# Substitutions in a nanobody designed against a phage tail assembly protein

The target is a phage tail assembly protein from Neisseriaceae.

Target sequence: MAQNEAQKLQENLGVNKVIELFCPVVLADGTRLESVTMRRAKVGDLRAVSHFEGEAAQEIAMLARLCRLVPEDLEDLDLCDYRQLQEFFRTCTEPPVAAGR

Starting nanobody (VHH), numbered sequentially along the chain: EVQLVESGGGLVQPGGSLRLSCAASGSTSFTVEKAWYRQAPGKGRELVAGILLGGFTYYADSVKGRFTISRDNAKNTLYLQMNSLRPEDTAVYYCAFQIYDAATNTLDLYWGQGTLVTVSS

All structures and changes in binding described here are computed predictions, not measurements.

## 1. L53I

The CDR2 substitution L53I leaves predicted affinity about level with that of the parent, here the starting nanobody. Leu53 rests against target Glu55, Gln58 and Glu59. Isoleucine gives up Glu59, and the neighbouring binder Leu52 loses target Phe89, but a nonpolar side chain of equal size appears to serve about as well. The parent is kept.

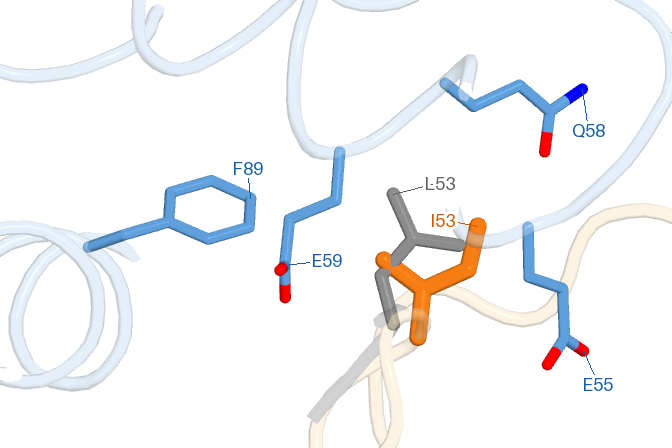
L53I, with the old side chain in gray, the new one in orange, and target Glu55, Gln58, Glu59 and Phe89 in blue. In every panel, a dashed line is a polar contact in that particular model; the discussion ignores those that don't recur across predictions.

## 2. F30Y

The F30Y mutant, in CDR1, is predicted to bind more weakly than the parent. Phe30 lies against target Leu46, Val49, Ser50 and Gln58. The mutant cannot be placed reliably, but the added hydroxyl may be costly to bury on this partly nonpolar surface.

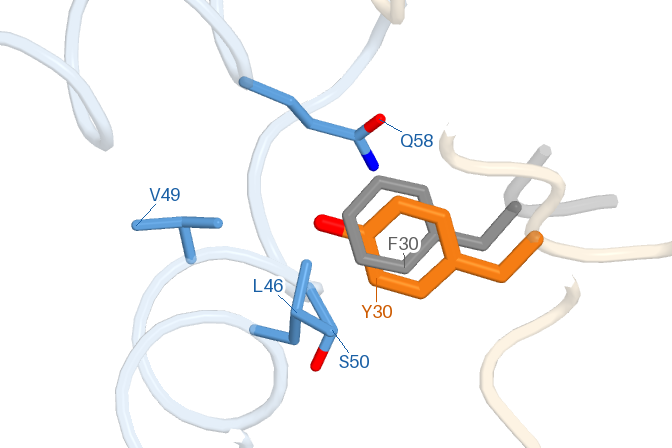
F30Y beside target Leu46, Val49, Ser50 and Gln58.

## 3. Y100L

In CDR3, Y100L is expected to hurt binding. Tyr100 covers Leu46, Arg47 and Ser50 on a target helix. The leucine's contacts are uncertain, though a smaller, branched side chain plausibly cannot replace the broad face of the ring.

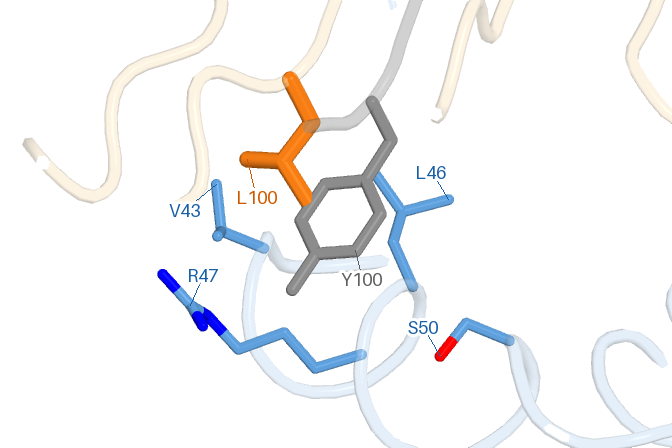
Y100L with target Val43, Leu46, Arg47 and Ser50.

## 4. Y100R

Predicted affinity falls sharply with Y100R, and no dependable model of the complex emerges. Arginine removes the aromatic ring and would put a positive charge near target Arg47, so repulsion may add to the loss of packing.

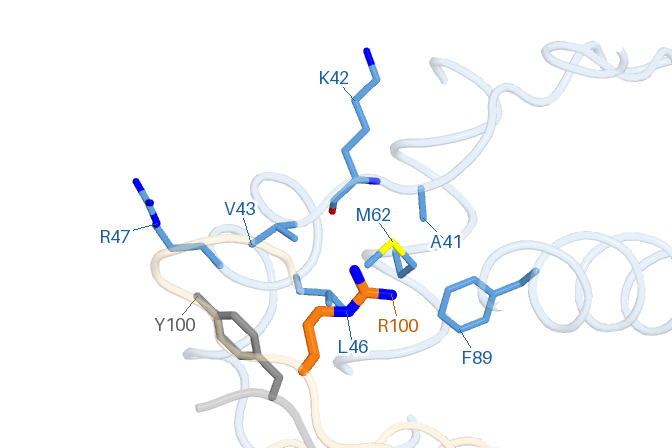
Y100R laid onto the parent's pose, with target residues including Val43, Leu46, Arg47, Met62 and Phe89.

## 5. Y100F

Y100F makes little difference to predicted binding, and the parent stays. Phenylalanine keeps target Leu46 and Arg47 while exchanging Ser50 for Val43. Taken with the leucine and arginine mutants, this suggests that the ring matters more than its hydroxyl.

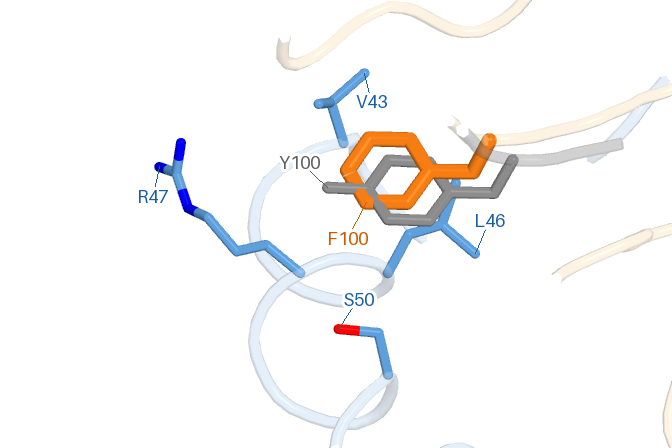
Y100F against target Val43, Leu46, Arg47 and Ser50.

## 6. F30H

With F30H, predicted affinity falls. Whether histidine keeps the contacts of Phe30 is unclear, because the mutant's placement is uncertain. Like tyrosine, it offers a ring with polar atoms, which may be a poor match for target Leu46 and Val49.

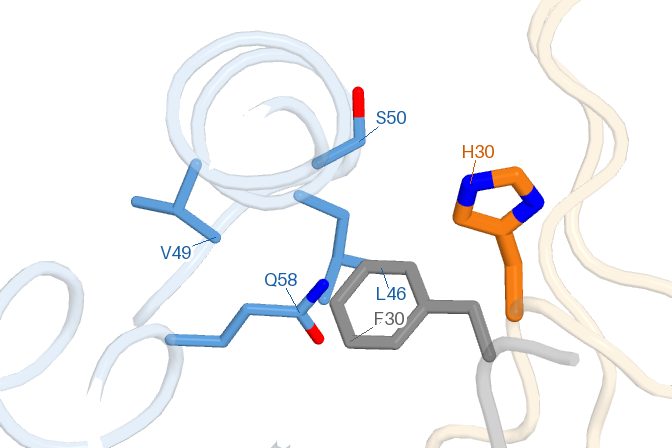
F30H near target Leu46, Val49, Ser50 and Gln58.

## 7. G54P

The CDR2 mutant G54P is predicted to bind far more weakly. Gly54 only grazes target Glu55 and Glu59, and the mutant has no reliable bound model, so contacts do not explain the drop. Proline restricts the backbone and removes its amide hydrogen, which could distort the loop carrying binder Leu52, Leu53 and Phe56.

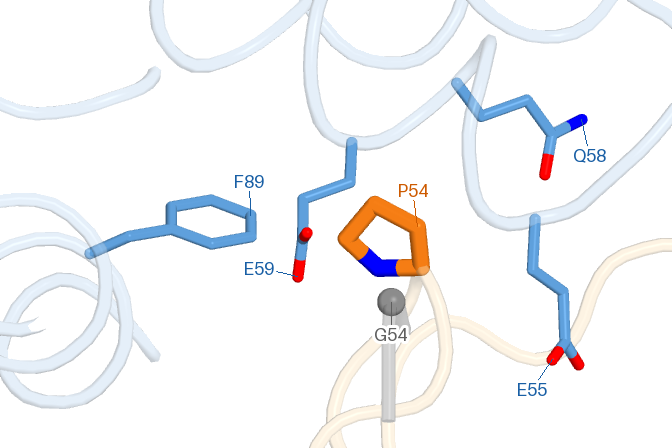
G54P with target Glu55, Gln58, Glu59 and Phe89.

## 8. F30S

F30S is expected to hurt binding. The mutant's position on the target is unresolved, but a small, polar serine probably leaves bare much of the surface that Phe30 covers around target Leu46 and Val49.

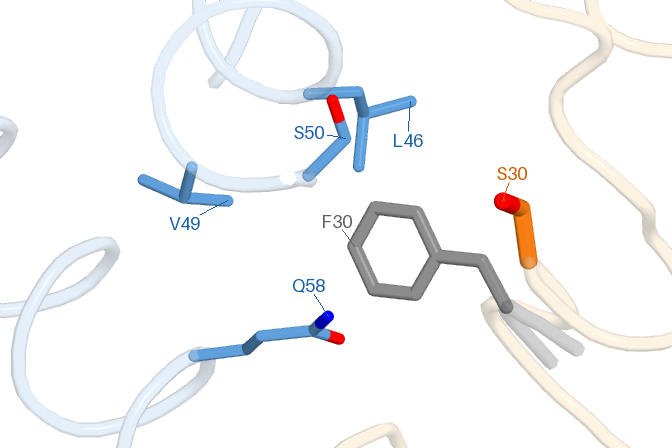
F30S alongside target Leu46, Val49, Ser50 and Gln58.

## 9. L52R

A large fall in predicted affinity follows L52R in CDR2. Leu52 sits against target Phe89 and Arg90. The new contacts cannot be assigned with confidence, but a longer, positively charged side chain may both crowd this site and repel Arg90.

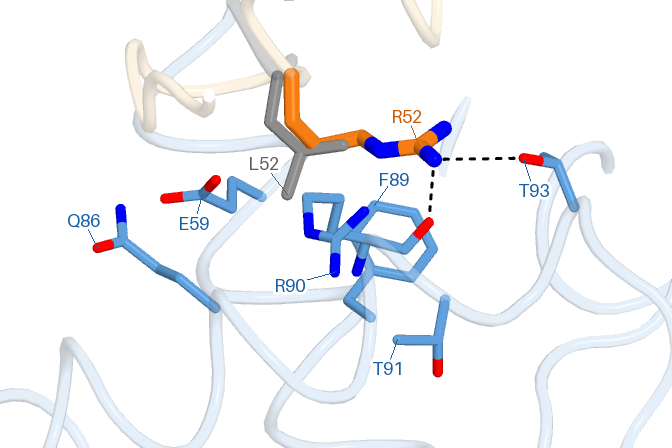
L52R among target Glu59, Gln86, Phe89, Arg90, Thr91 and Thr93.

## 10. F30M

The F30M mutant is predicted to bind more tightly and becomes the parent. Met30 meets the same target residues as phenylalanine, namely Leu46, Val49, Ser50 and Gln58, so no new contact accounts for the gain. Methionine is nonpolar, unlike the other replacements tried here, and its flexible chain may fit the surface better than a rigid ring.

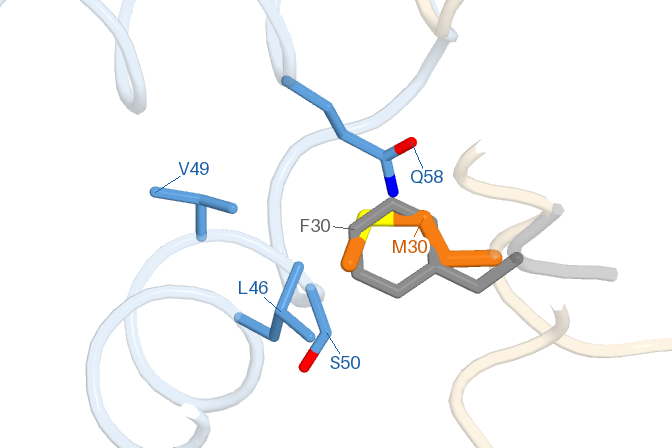
F30M beside target Leu46, Val49, Ser50 and Gln58.

## 11. L53V

Predicted affinity falls when L53V is added to the F30M parent. Here Leu53 touches target Glu55, Gln58, Glu59 and Phe89, whereas valine reaches only the glutamates. Binder Leu52 also loses Phe89. Hydrogen bonds appear from the binder's Gly54 backbone to target Glu59 and from binder Asn73 to target Glu55, but evidently do not compensate. Since isoleucine is tolerated in the starting design, valine may simply be too small.

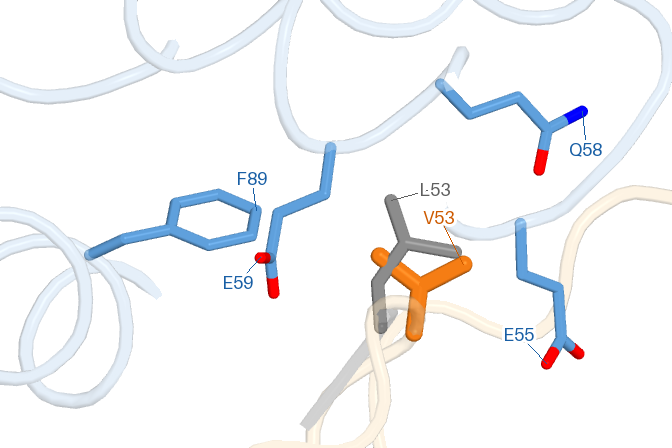
L53V with target Glu55, Gln58, Glu59 and Phe89.

## 12. A102T

Predicted binding is essentially unchanged by A102T in CDR3, which is not carried forward. Alanine and threonine both merely brush target Ser50, consistent with a peripheral position. A hydrogen bond appears elsewhere, between binder Glu33 and target Thr93, without evident benefit.

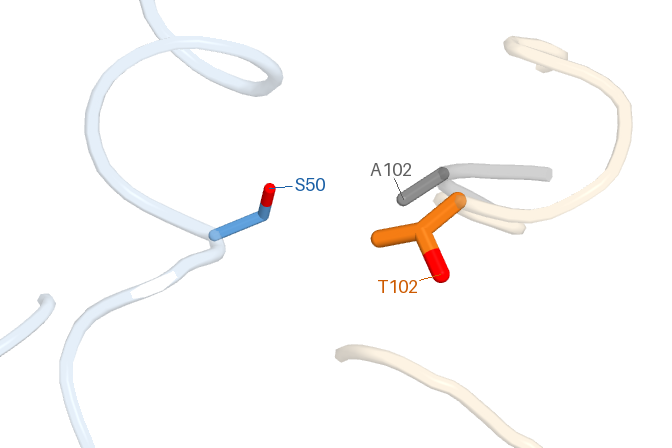
A102T near target Ser50.

## 13. F56V

In CDR2, F56V is expected to hurt binding. Phe56 spans Arg83, Gln86 and Glu87 along a target helix. The mutant's binding mode is uncertain, but valine is probably too short to cover the same stretch.

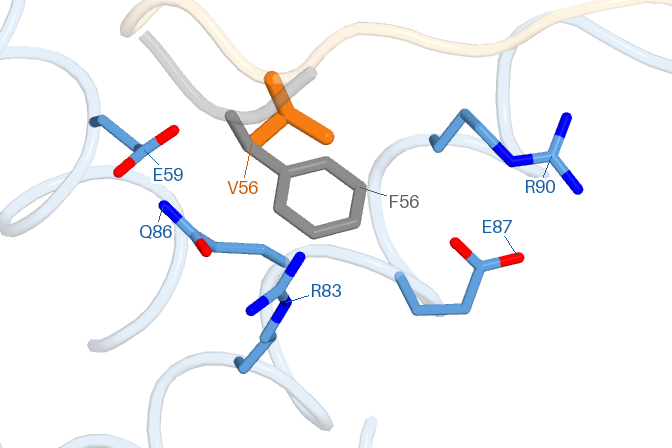
F56V with target Glu59, Arg83, Gln86, Glu87 and Arg90.

## 14. N105L

The CDR3 mutant N105L is predicted to bind more weakly. In this parent, Asn105 makes only marginal contact with target Val43 and Arg47. Leucine settles against Arg47, while binder Met30 loses target Val49. Asn105 hydrogen-bonds to Arg47 in the starting design, so a polar side chain may suit this edge better.

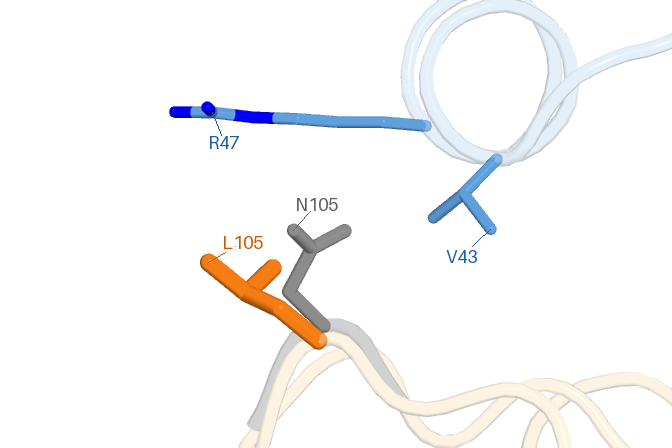
N105L beside target Val43 and Arg47.

## 15. E33K

Predicted affinity rises with the CDR1 substitution E33K, making F30M/E33K the parent. Glu33 scarcely reaches target Arg90 and Thr93. Lysine lies along Thr93, hydrogen-bonds to its backbone and forms a salt bridge with target Glu94. Elsewhere, the binder's Gly54 backbone gains a hydrogen bond to target Glu55, and binder Met30 loses target Leu46. The likely benefit is a long, positive side chain that reaches an acidic group which glutamate would repel.

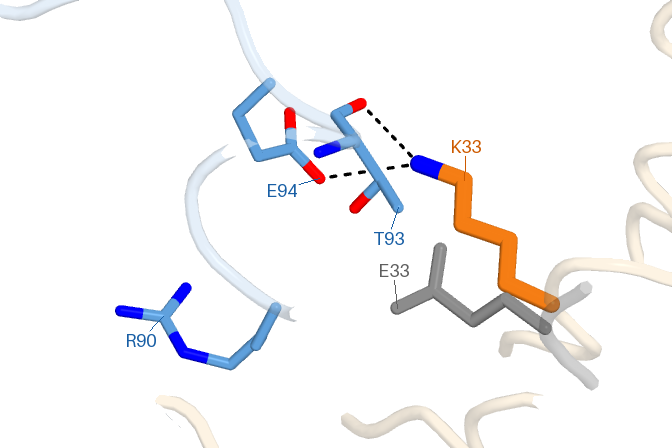
E33K with target Arg90, Thr93 and Glu94.

## 16. F56V

On the F30M/E33K parent, F56V again lowers predicted affinity. Phe56 now contacts target Arg83, Gln86, Glu87 and Arg90, of which valine keeps only Arg83 and Gln86. Binder Met30 regains target Leu46, apparently too little to offset this. The lost contacts support the idea that position 56 needs the reach of a ring.

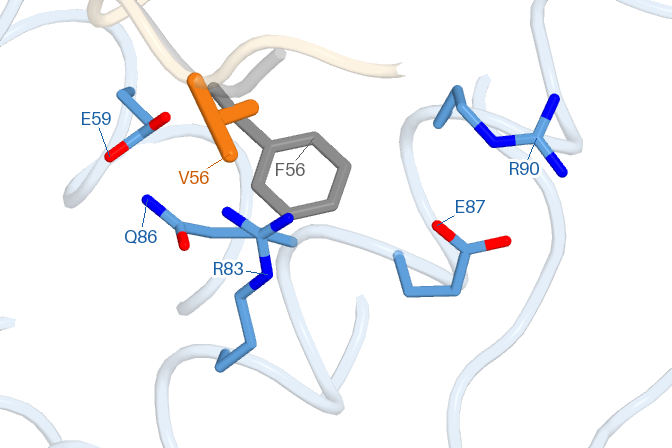
F56V in the F30M/E33K background, with target Glu59, Arg83, Gln86, Glu87 and Arg90.

## 17. Y100F

Repeated on the F30M/E33K parent, Y100F is predicted to be roughly neutral and is not adopted. Tyr100 touches target Val43, Leu46, Arg47 and Ser50, while phenylalanine retains just Leu46 and Arg47. These persist in both Y100F mutants and are probably the ring's important partners.

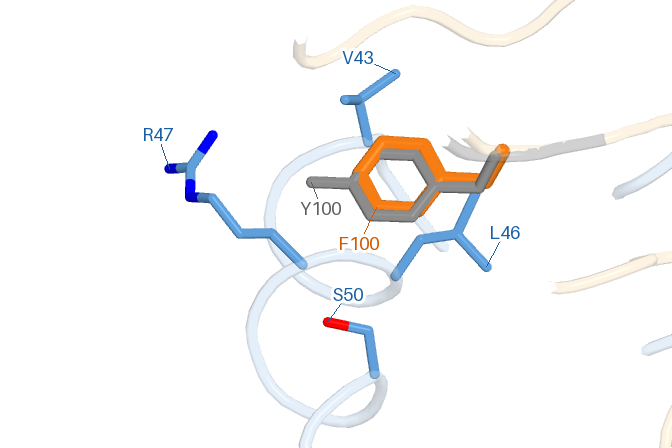
Y100F in the F30M/E33K background, with target Val43, Leu46, Arg47 and Ser50.

## 18. F56Y

F56Y is expected to help binding and is carried forward. Tyrosine preserves the ring's contacts with target Arg83, Gln86, Glu87 and Arg90, and adds a hydrogen bond to Glu87. That bond is the likely source of the gain, as this polar helix face offers the hydroxyl a partner at no apparent cost in packing.

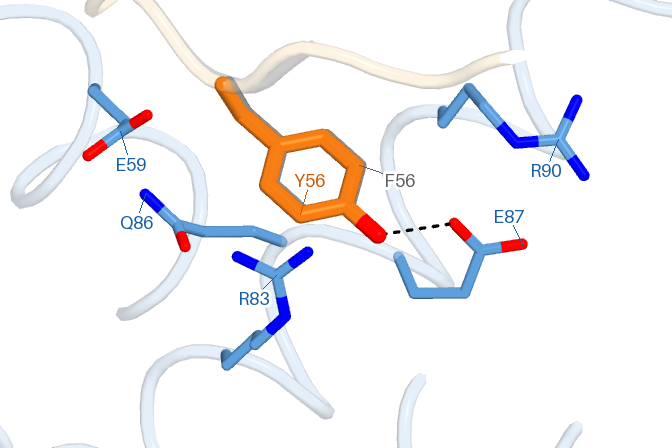
F56Y beside target Glu59, Arg83, Gln86, Glu87 and Arg90.

## 19. Y58E

With Y58E in CDR2, predicted affinity falls, and the parent is retained. Tyr58 leans on target Arg90. Glutamate keeps that contact and adds a salt bridge, but also brings its negative charge close to target Glu94. Hydrogen bonds from binder Lys33 to the target's Thr93 backbone and from binder Tyr37 to Glu94 disappear. Repulsion and these losses seem to outweigh the new ion pair.

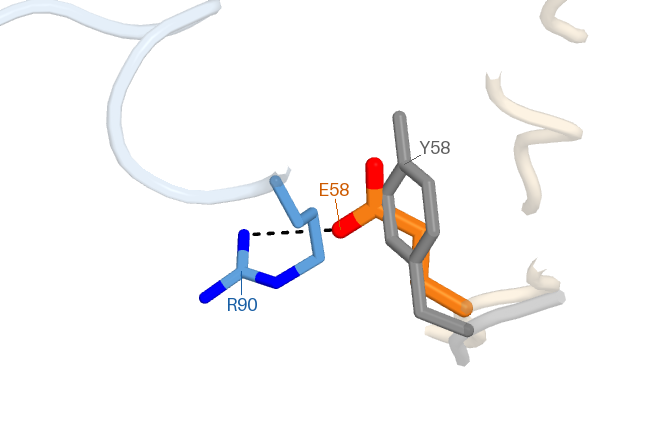
Y58E with target Arg90.

## Final design and target preferences

The best design is F30M/E33K/F56Y. It is predicted to bind far more tightly than the starting nanobody, and its interface is modelled with confidence.

Final sequence: EVQLVESGGGLVQPGGSLRLSCAASGSTSMTVKKAWYRQAPGKGRELVAGILLGGYTYYADSVKGRFTISRDNAKNTLYLQMNSLRPEDTAVYYCAFQIYDAATNTLDLYWGQGTLVTVSS

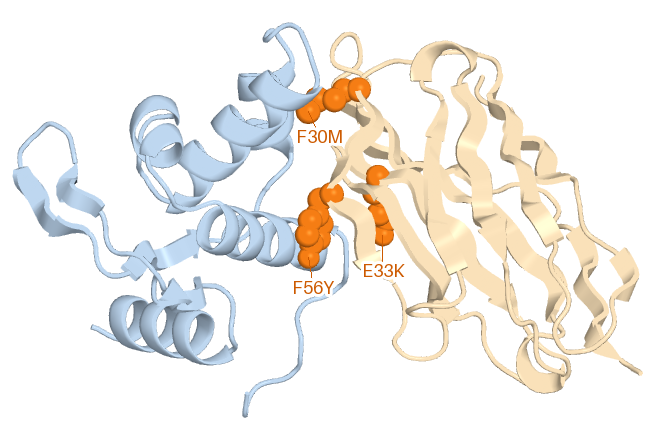
The final complex, with the target in pale blue, the binder in pale orange and the F30M/E33K/F56Y side chains as orange spheres.

Around target Leu46, Arg47 and Ser50, the predictions favor nonpolar packing. Binder position 30 does best with methionine among the residues tried, and position 100 with an aromatic ring, either tyrosine or phenylalanine. Binder Val32 and Leu107, both untested, also cover Leu46. Near target Gln58 and Phe89, the favored arrangement is leucine at binder position 52, leucine or isoleucine at 53 and glycine at 54. Framework Arg71 and Asn73, also untested, give target Glu55 a salt bridge and a hydrogen bond.

From target Arg83 to Glu94, the predictions favor large side chains with matched polar groups. Binder Tyr56 covers the helix and bonds to Glu87, binder Tyr58 rests on Arg90, and binder Lys33 engages Thr93 and Glu94, with framework Tyr37 also bonding to Glu94.

The predictions disfavor polar groups at binder position 30, valine at 53 or 56, loss of the ring at 100, proline at 54 and leucine at 105. They also argue against placing a charge near a like charge on the target, as arginine at 52 or 100 probably does, and as glutamate at 58 does even while forming a salt bridge.